The target is a MafI family immunity protein from Streptomyces: MQPTESPDALLRSTTENIARRASEQNHYSASLGSILELIDNDEVELALDELARVVEYFRIPILRSEYDRLATVATLLDSMDSLTETGIHRFITA

The starting binder is an antibody Fv: VH: QVQLVQSGAEVKKPGSSVKVSCKASGYTFTIVKDSWVRQAPGQGLEYLGIIYPNLGYINYNEKFKGRVTITADKSTSTAYMELSSLRSEDTAVYYCARGVQKSPTTSSWFQVWGQGTMVTVSS VL: DVVMTQSPLSLPVTLGQPASISCRSSQSLPERFAKRRLYWFQQRPGQSPRRLIYKLSNRDSGVPDRFSGSGSGTDFTLKISRVEAEDVGVYYCMQRKPTLATFGQGTKLEIK

This is the structural model for those sequences.
């Protein structure tokens, strides 16, 4: 079993992966930047919640691996409702 | 219904180590998380740390400065807490607490508790 | 670090009367997260702790409805509407952070 990163590190790397696929012209790239700032300010639970809402609102495609990492974060934070309420599993592409 | 059974009381000398076990009784499946708490005589509850065995995640209260180690054996549904370099102030009852499989609408934090293990550290 | 401060530390109550236990966090909890981070435990004499309330106000299975939890910001409350003899014990609030937990110092409830 691989050691799991902290919730902060895992959420940050996942958000960065999603952001890396965004072009600078996408409406949601600024929102992803704001989420990274929430993580930097020790607001990891809010950052997860906001990331899920941003993904839902903009219908951002996410990888299966990214979703699995978000689910791990949500489990560690006892915050799975952020993922289930937004239904972001619907945006998994690969 | 899950019950957690801990190993028996221990008397230890300063500088030694103690390892307390915590095993599910009557129901042996998945440990979602296992956490450890202690209670010195007449005192309140103090958190030691947590393991998520299926995620491979472990975190400790920094107060214990690397003296605590938590492990789990999923095949036996048993978790362990080891505290090293024991001091007299480590005299306490040590509890394990677990979460089992959970839905998003509940919580696995300290869901089920063991009976406690008295550890006495004296010279 | 978070500090959880309970009051009162000792709470003598007449059977059948209400009881109220306060818990204050040294860090403010935004209301939307108080529901995820605040817990209450009961420890009867000679027994292990037992979770009463999870995520601010939800009673665990088997917990009588005379127990209720509420609060926001830094101030949280456990109420017992009618104290019974079996309610004697020490009550702890707890605030979790990601993968960490901090307990209050406890409130000892006794029957007068």
């Amino acid at each position: 079993m691989q050691p799991t990163e902290s919730p902060d590190a895992l959420l940050r790397s996942t958000t960065e992966n999603i952001a890396r696929r965004a072009s600078e012209q996408n409406h949601y790239s600024a929102s992803l930047g704001s989420i990274l700032e929430l993580i930097d300010n020790d607001e990891v639970e809010l950052a997860l919640d906001e990331l899920a809402r941003v993904v839902e609102y903009f219908r951002i495609p996410i990888l299966r691996s990214e979703y699995d990492r978000l689910a791990t974060v949500a489990t560690l934070l006892d915050s799975m409702d952020s993922l289930t309420e937004t239904g972001i599993h619907r945006f998994i592409t690969a | 219904q899950v019950q957690l059974v801990q190993s028996g009381a221990e008397v230890k000398k300063p500088g030694s180590s103690v390892k307390v076990s915590c095993k599910a009784s009557g129901y042996t499946f998945t440990i979602v998380k296992d956490s450890w708490v202690r209670q010195a005589p007449g005192q309140g509850l103090e958190y030691l740390g947590i393991i998520y065995p299926n995620l491979g995640y472990i975190n400790y209260n920094e107060k214990f400065k690397g003296r605590v180690t938590i492990t789990a054996d999923k095949s036996t549904s048993t978790a362990y807490m080891e505290l090293s370099s024991l001091r007299s102030e480590d005299t306490a009852v040590y509890y394990c607490a677990r979460g089992v499989q959970k839905s998003p609408t509940t919580s696995s934090w300290f869901q089920v508790w063991g009976q406690g293990t008295m550890v006495t550290v004296s010279s | 670090d978070v500090v959880m401060t309970q009051s009162p530390l000792s709470l003598p109550v007449t059977l059948g009367q209400p009881a109220s236990i306060s818990c204050r966090s040294s860090q403010s909890l935004p209301e939307r997260f108080a529901k995820r981070r605040l817990y209450w435990f009961q420890q009867r004499p000679g027994q292990s702790p037992r979770r009463l309330i999870y995520k601010l106000s939800n009673r665990d299975s088997g917990v009588p409805d005379r127990f209720s939890g509420s609060g926001s910001g830094t101030d949280f409350t456990l109420k017992i509407s009618r104290v019974e003899a079996e309610d004697v014990g020490v009550y702890y609030c707890m605030q979790r952070k990601p993968t960490l937990a901090t307990f209050g110092q406890g409130t000892k409830l006794e029957i007068k």

The site combines acidic target residues (Asp42, Glu43, Glu45, Asp49, Asp78) with nonpolar ones (Pro7, Leu46, Leu76, Leu77), spread over helices and loops. Binder residues are marked heavy or light and numbered sequentially along each chain. All structures and binding effects here come from computer prediction, not from experiment.

What happens on changing heavy leucine 55 to isoleucine, in CDR-H2? Computed binding goes down, and the start remains the working design. Leucine rests against target Thr72 and Leu76 while its backbone hydrogen-bonds to Thr4. The variant cannot be placed reliably; perhaps branching nearer the backbone fits poorly here.

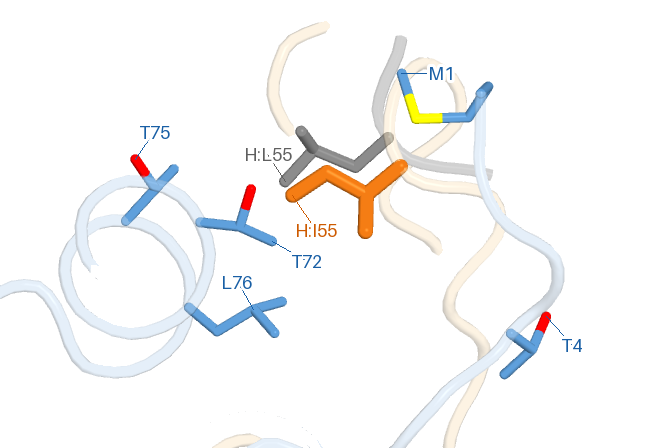
Heavy leucine 55 (gray) to isoleucine (orange), with target Thr4, Thr72 and Leu76 (blue). Throughout, dashed lines are the polar contacts of just the one model drawn; the description keeps to bonds found in a majority of the models.

How does a design fare with heavy lysine 102 to tyrosine and light arginine 36 to lysine? The modelled interface improves, and both changes enter the working design. In CDR-H3, tyrosine replaces a lysine that has no steady partner, meeting target Asp78 and Met80 and hydrogen-bonding to the latter's backbone. In CDR-L1, light Lys36 gives up salt bridges to target Asp49 and Asp81 and a hydrogen bond to Ser82, instead touching Glu45 and bonding to Ser79. Light Tyr39 loses its bond to target Asp78. Neither change can be credited alone.

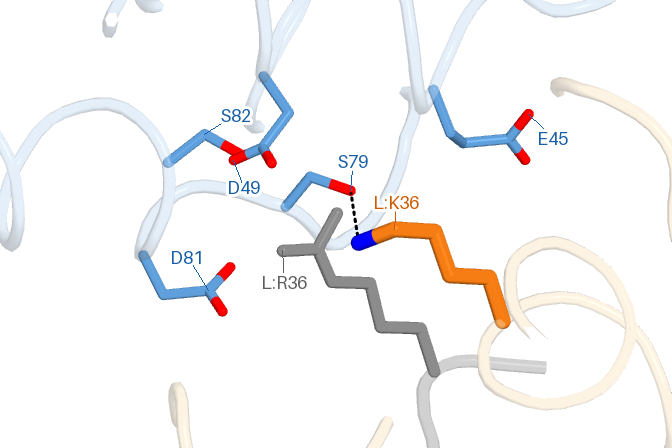
Light arginine 36 to lysine, with target Glu45, Asp49, Ser79 and Asp81.

What about light arginine 37 to histidine, in CDR-L1? Computed binding goes down sharply, and no dependable pose emerges. Arginine forms a salt bridge with target Glu45, which the shorter, mostly neutral histidine probably cannot replace.

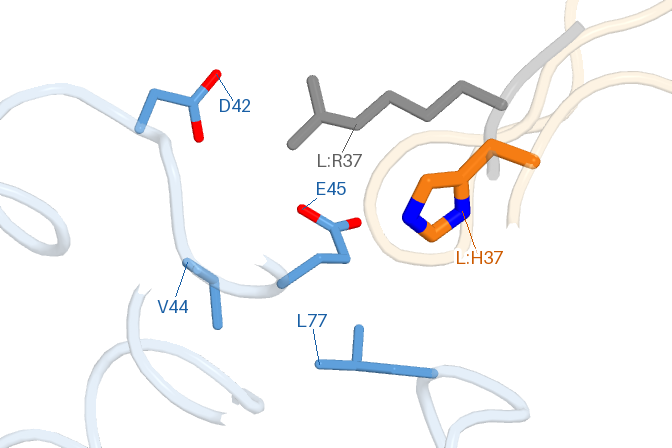
Light arginine 37 to histidine, with target Asp42 and Glu45.

What follows from light proline 98 to tyrosine plus light threonine 99 to isoleucine, in CDR-L3? The modelled interface deteriorates. Tyrosine keeps proline's contacts with target Val44 and Leu77, adding Pro7 and hydrogen bonds to Asp8 and Glu45. Isoleucine only grazes target Leu76, where threonine sits snugly. These mixed shifts do not clearly explain the result.

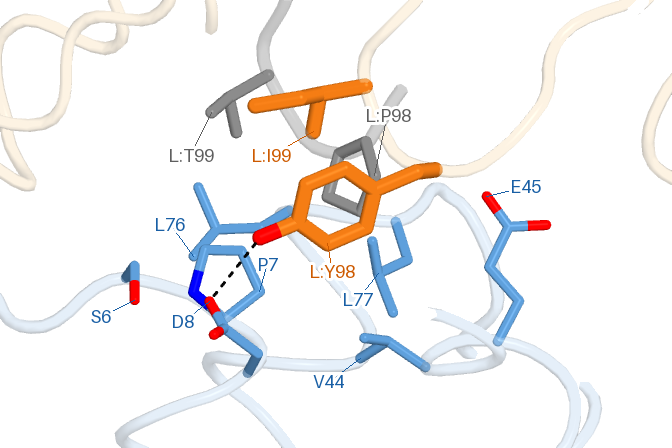
Light proline 98 to tyrosine and threonine 99 to isoleucine, with target Asp8, Leu76 and Leu77.

What does heavy tyrosine 57 to serine do in CDR-H2? Computed binding goes far down, leaving the pose uncertain. Tyrosine lies across target Thr4, Glu5, Ser6, Pro7 and Leu76, a surface that serine is probably too small to cover.

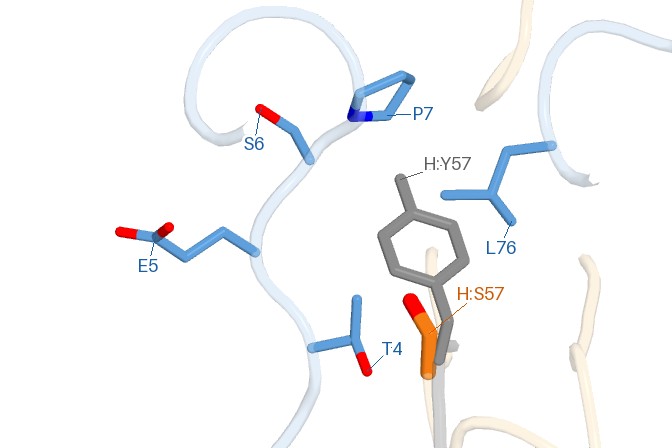
Heavy tyrosine 57 to serine, overlaid on the earlier pose, with target Thr4, Pro7 and Leu76.

And heavy tyrosine 57 to methionine, together with light phenylalanine 33 to leucine? The modelled interface deteriorates, with no trustworthy placement. Two rings disappear: the tyrosine spanning target Pro7 and Leu76, and the CDR-L1 phenylalanine against target Glu43. This design alone cannot separate their effects.

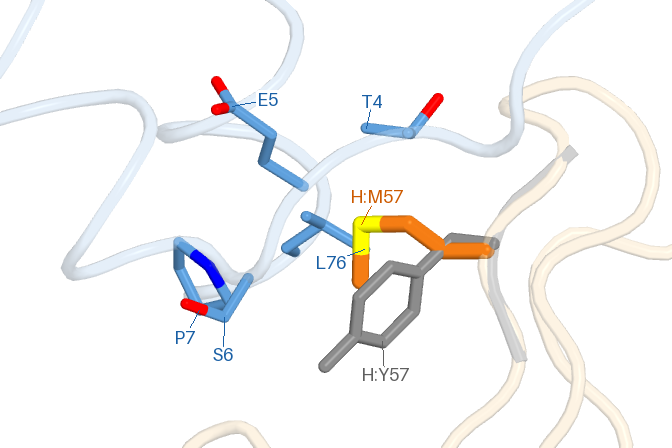
Heavy tyrosine 57 to methionine, overlaid on the earlier pose, with target Pro7 and Leu76.

Where do heavy glycine 56 to alanine and light threonine 99 to arginine lead? Computed binding goes down steeply, and the pose is unresolved. Glycine shares a backbone hydrogen bond with target Thr4, and threonine touches Leu76. Alanine may strain CDR-H2, or a bulky charge may suit that leucine poorly.

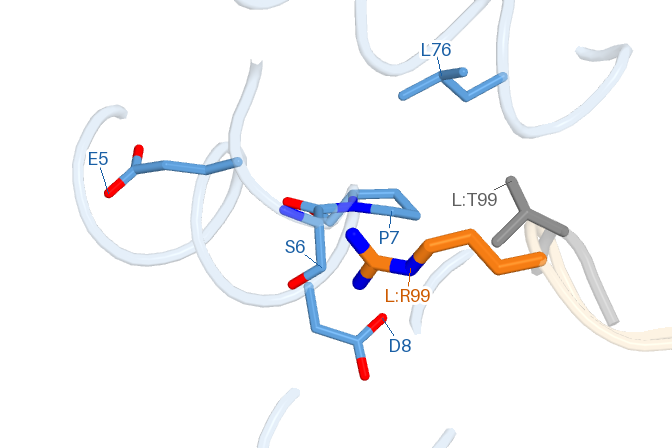
Light threonine 99 to arginine, overlaid on the earlier pose, with target Pro7 and Leu76.

What results from heavy tyrosine 52 to valine with light threonine 99 to aspartate? The modelled interface deteriorates badly, without a credible pose. Both original residues contact target Leu76, and the CDR-H2 tyrosine also hydrogen-bonds to its backbone. Valine's shorter reach or an added negative charge near an acidic site could be responsible.

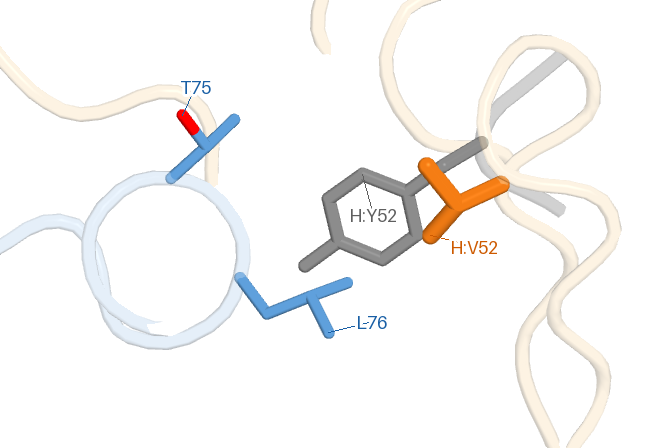
Heavy tyrosine 52 to valine, with target Thr75 and Leu76.

How does light phenylalanine 33 to leucine perform alone? Computed binding goes up greatly, making this the working design. Where phenylalanine meets only target Glu43, leucine also reaches Glu45 and Leu46, suggesting a better fit against this helix. Light Lys36 trades its bond to target Ser79 for a salt bridge with Asp49. The earlier paired loss therefore points to heavy Met57.

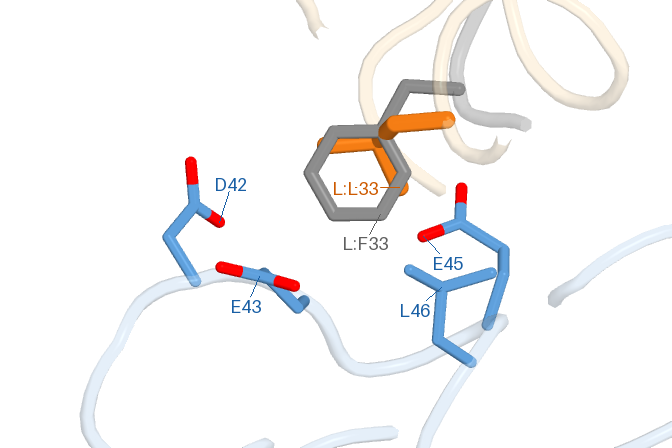
Light phenylalanine 33 to leucine, with target Glu43, Glu45 and Leu46.

What comes of heavy tyrosine 57 to leucine alongside light arginine 32 to alanine? Computed binding goes down heavily, and the binder cannot be positioned with confidence. The design removes both the ring covering target Pro7 and Leu76 and a CDR-L1 side chain lying against target Leu46. Either loss may matter.

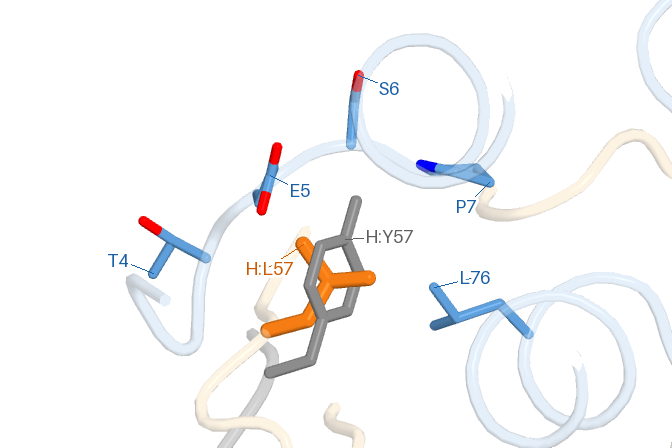
Heavy tyrosine 57 to leucine, with target Thr4, Pro7 and Leu76.

What is the effect of heavy tryptophan 109 to arginine, in CDR-H3? The modelled interface deteriorates severely. Tryptophan presses against target Asp78, whereas arginine hydrogen-bonds to the Leu76 backbone and forms no salt bridge. Heavy Ser108 also loses its bond to target Asp78, so the ring may help position the loop.

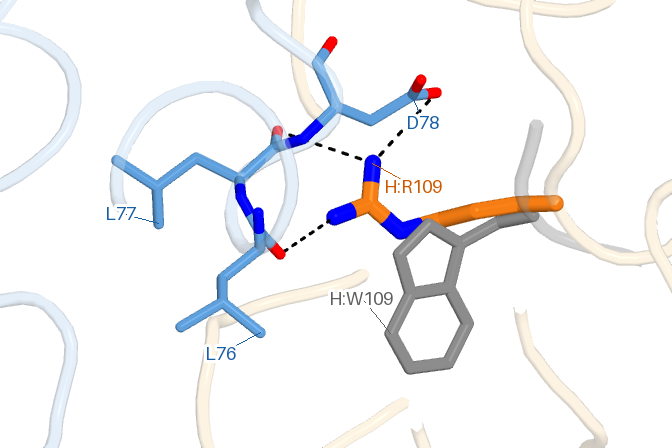
Heavy tryptophan 109 to arginine, with target Leu76 and Asp78.

How about heavy serine 107 to methionine with light arginine 96 to asparagine? Computed binding goes far down. In CDR-H3, methionine cannot supply serine's hydrogen bond to target Asp78. In CDR-L3, asparagine loses arginine's salt bridge to target Glu45 and its bond to the Leu77 backbone. Each change's share is unknown.

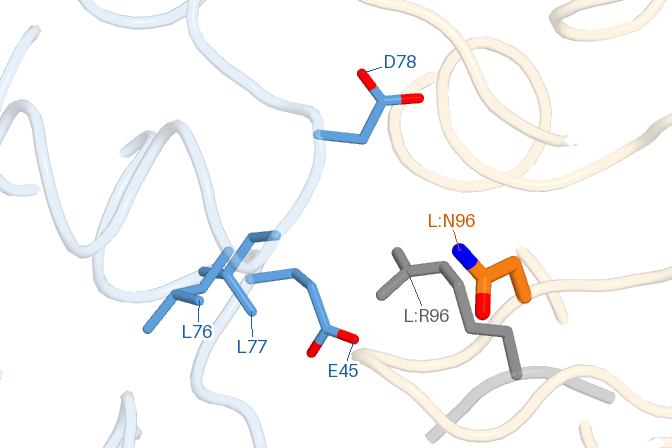
Light arginine 96 to asparagine, with target Glu45 and Leu77.

What if the only change is light arginine 96 to lysine? The modelled interface deteriorates. Lysine retains the charge but merely brushes target Glu45 and Leu77, suggesting that charge alone does not reproduce arginine's bonds. Light Arg37 also loses its salt bridge to target Asp42.

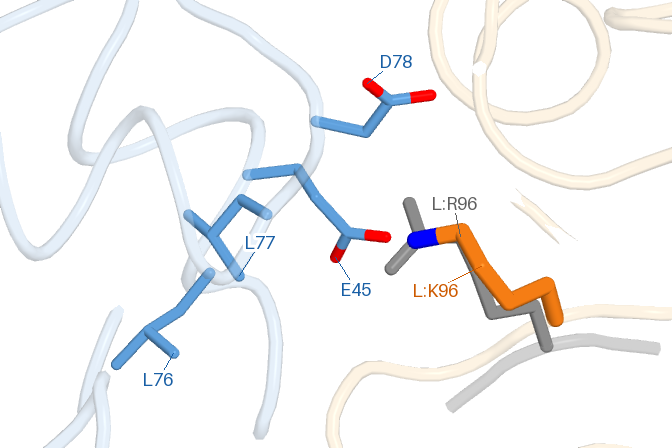
Light arginine 96 to lysine, with target Glu45 and Leu77.

How does the design respond to light arginine 37 to serine? Computed binding goes down sharply. Arginine pairs with both target Asp42 and Glu45 in the working design, while serine finds no lasting partner. As with histidine, the likely problem is lost reach and positive charge.

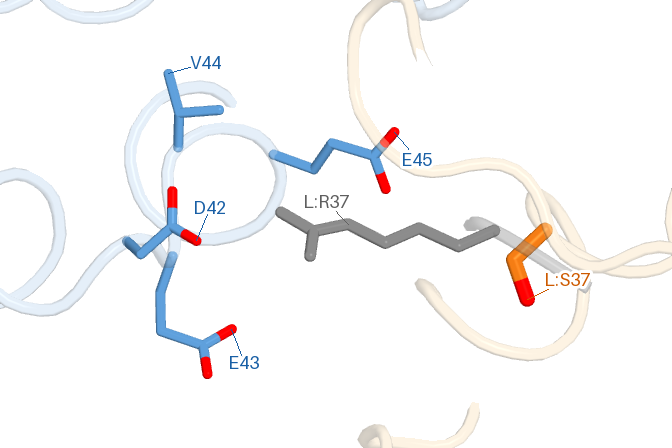
Light arginine 37 to serine, with target Asp42 and Glu45.

What do heavy tyrosine 52 to lysine and light leucine 33 to threonine produce? The modelled interface deteriorates greatly, and no reliable pose remains. Tyrosine sits against target Thr75 and Leu76, and leucine against Glu43, Glu45 and Leu46. More polar replacements may weaken packing at either patch.

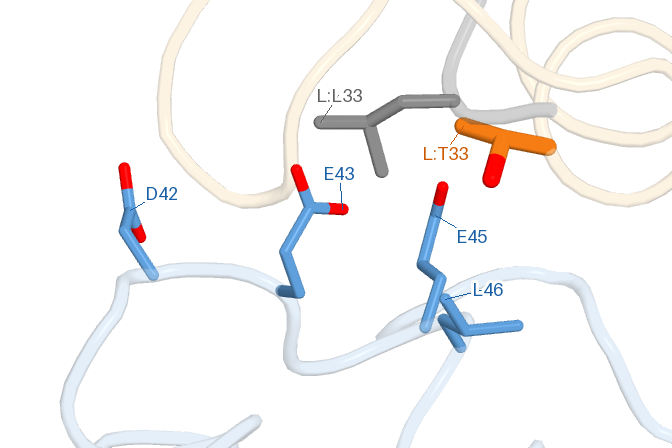
Light leucine 33 to threonine, with target Glu43, Glu45 and Leu46.

What happens with heavy threonine 106 to glycine plus light lysine 36 to asparagine? Computed binding goes down by a wide margin. Threonine and glycine both just skim target Asp78, but asparagine loses lysine's salt bridge to Asp49, and light Arg37 releases target Asp42. Lost charge pairing is a plausible cause, though glycine could also loosen CDR-H3.

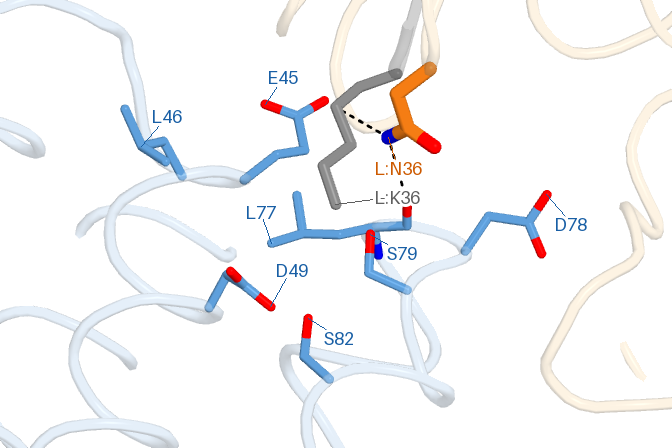
Light lysine 36 to asparagine, with target Glu45 and Asp49.

And heavy leucine 55 to glutamine with light arginine 96 to valine? Computed binding holds about level, so the working design stays. Glutamine keeps contact with target Thr72 and Thr75 but loses Thr4 and Leu76. Valine drops arginine's bonds to target Glu45 and Leu77, while light Pro98 gains contact with that glutamate. The contacts do not explain why these losses are tolerated.

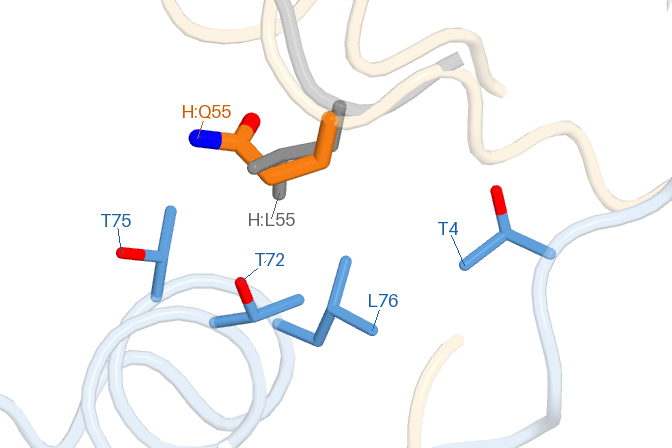
Heavy leucine 55 to glutamine, with target Thr72 and Thr75.

The best design combines heavy Tyr102, light Lys36 and light Leu33. Its computed binding is far above the start's, and its interface is predicted with moderate confidence: VH: QVQLVQSGAEVKKPGSSVKVSCKASGYTFTIVKDSWVRQAPGQGLEYLGIIYPNLGYINYNEKFKGRVTITADKSTSTAYMELSSLRSEDTAVYYCARGVQYSPTTSSWFQVWGQGTMVTVSS VL: DVVMTQSPLSLPVTLGQPASISCRSSQSLPERLAKKRLYWFQQRPGQSPRRLIYKLSNRDSGVPDRFSGSGSGTDFTLKISRVEAEDVGVYYCMQRKPTLATFGQGTKLEIK

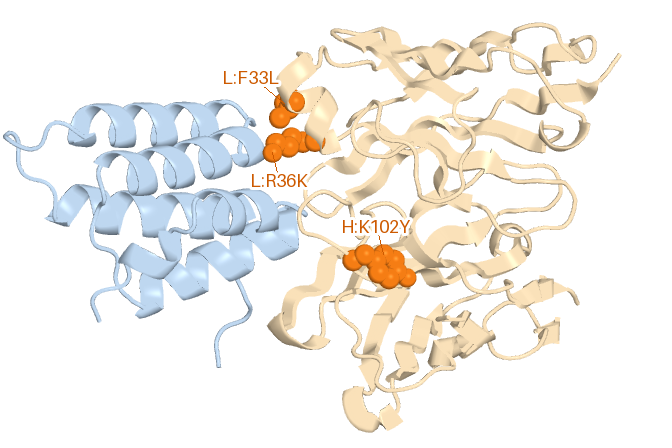
The final complex, with the target pale blue, the binder pale orange and side chains that differ from the start as orange spheres.

The predictions favor a binder that meets the target's acidic patch with long, positive side chains. The clearest case is light Arg37, against target Asp42 and Glu45, with less direct support for light Lys36 against target Asp49. Beside them, light position 33 does better with leucine than phenylalanine. Light position 96 prefers arginine to lysine, although valine is tolerated alongside heavy Gln55.

Elsewhere the predictions favor aromatic packing: heavy Tyr57 over target Pro7 and Leu76, and heavy Trp109 against target Asp78. Support for heavy Tyr52, Tyr102 and Ser107, and for light Thr99, comes only from paired changes. The models argue against removing those rings, shortening light Arg37, placing isoleucine at heavy position 55, or assuming that any added positive charge will suit an acidic site.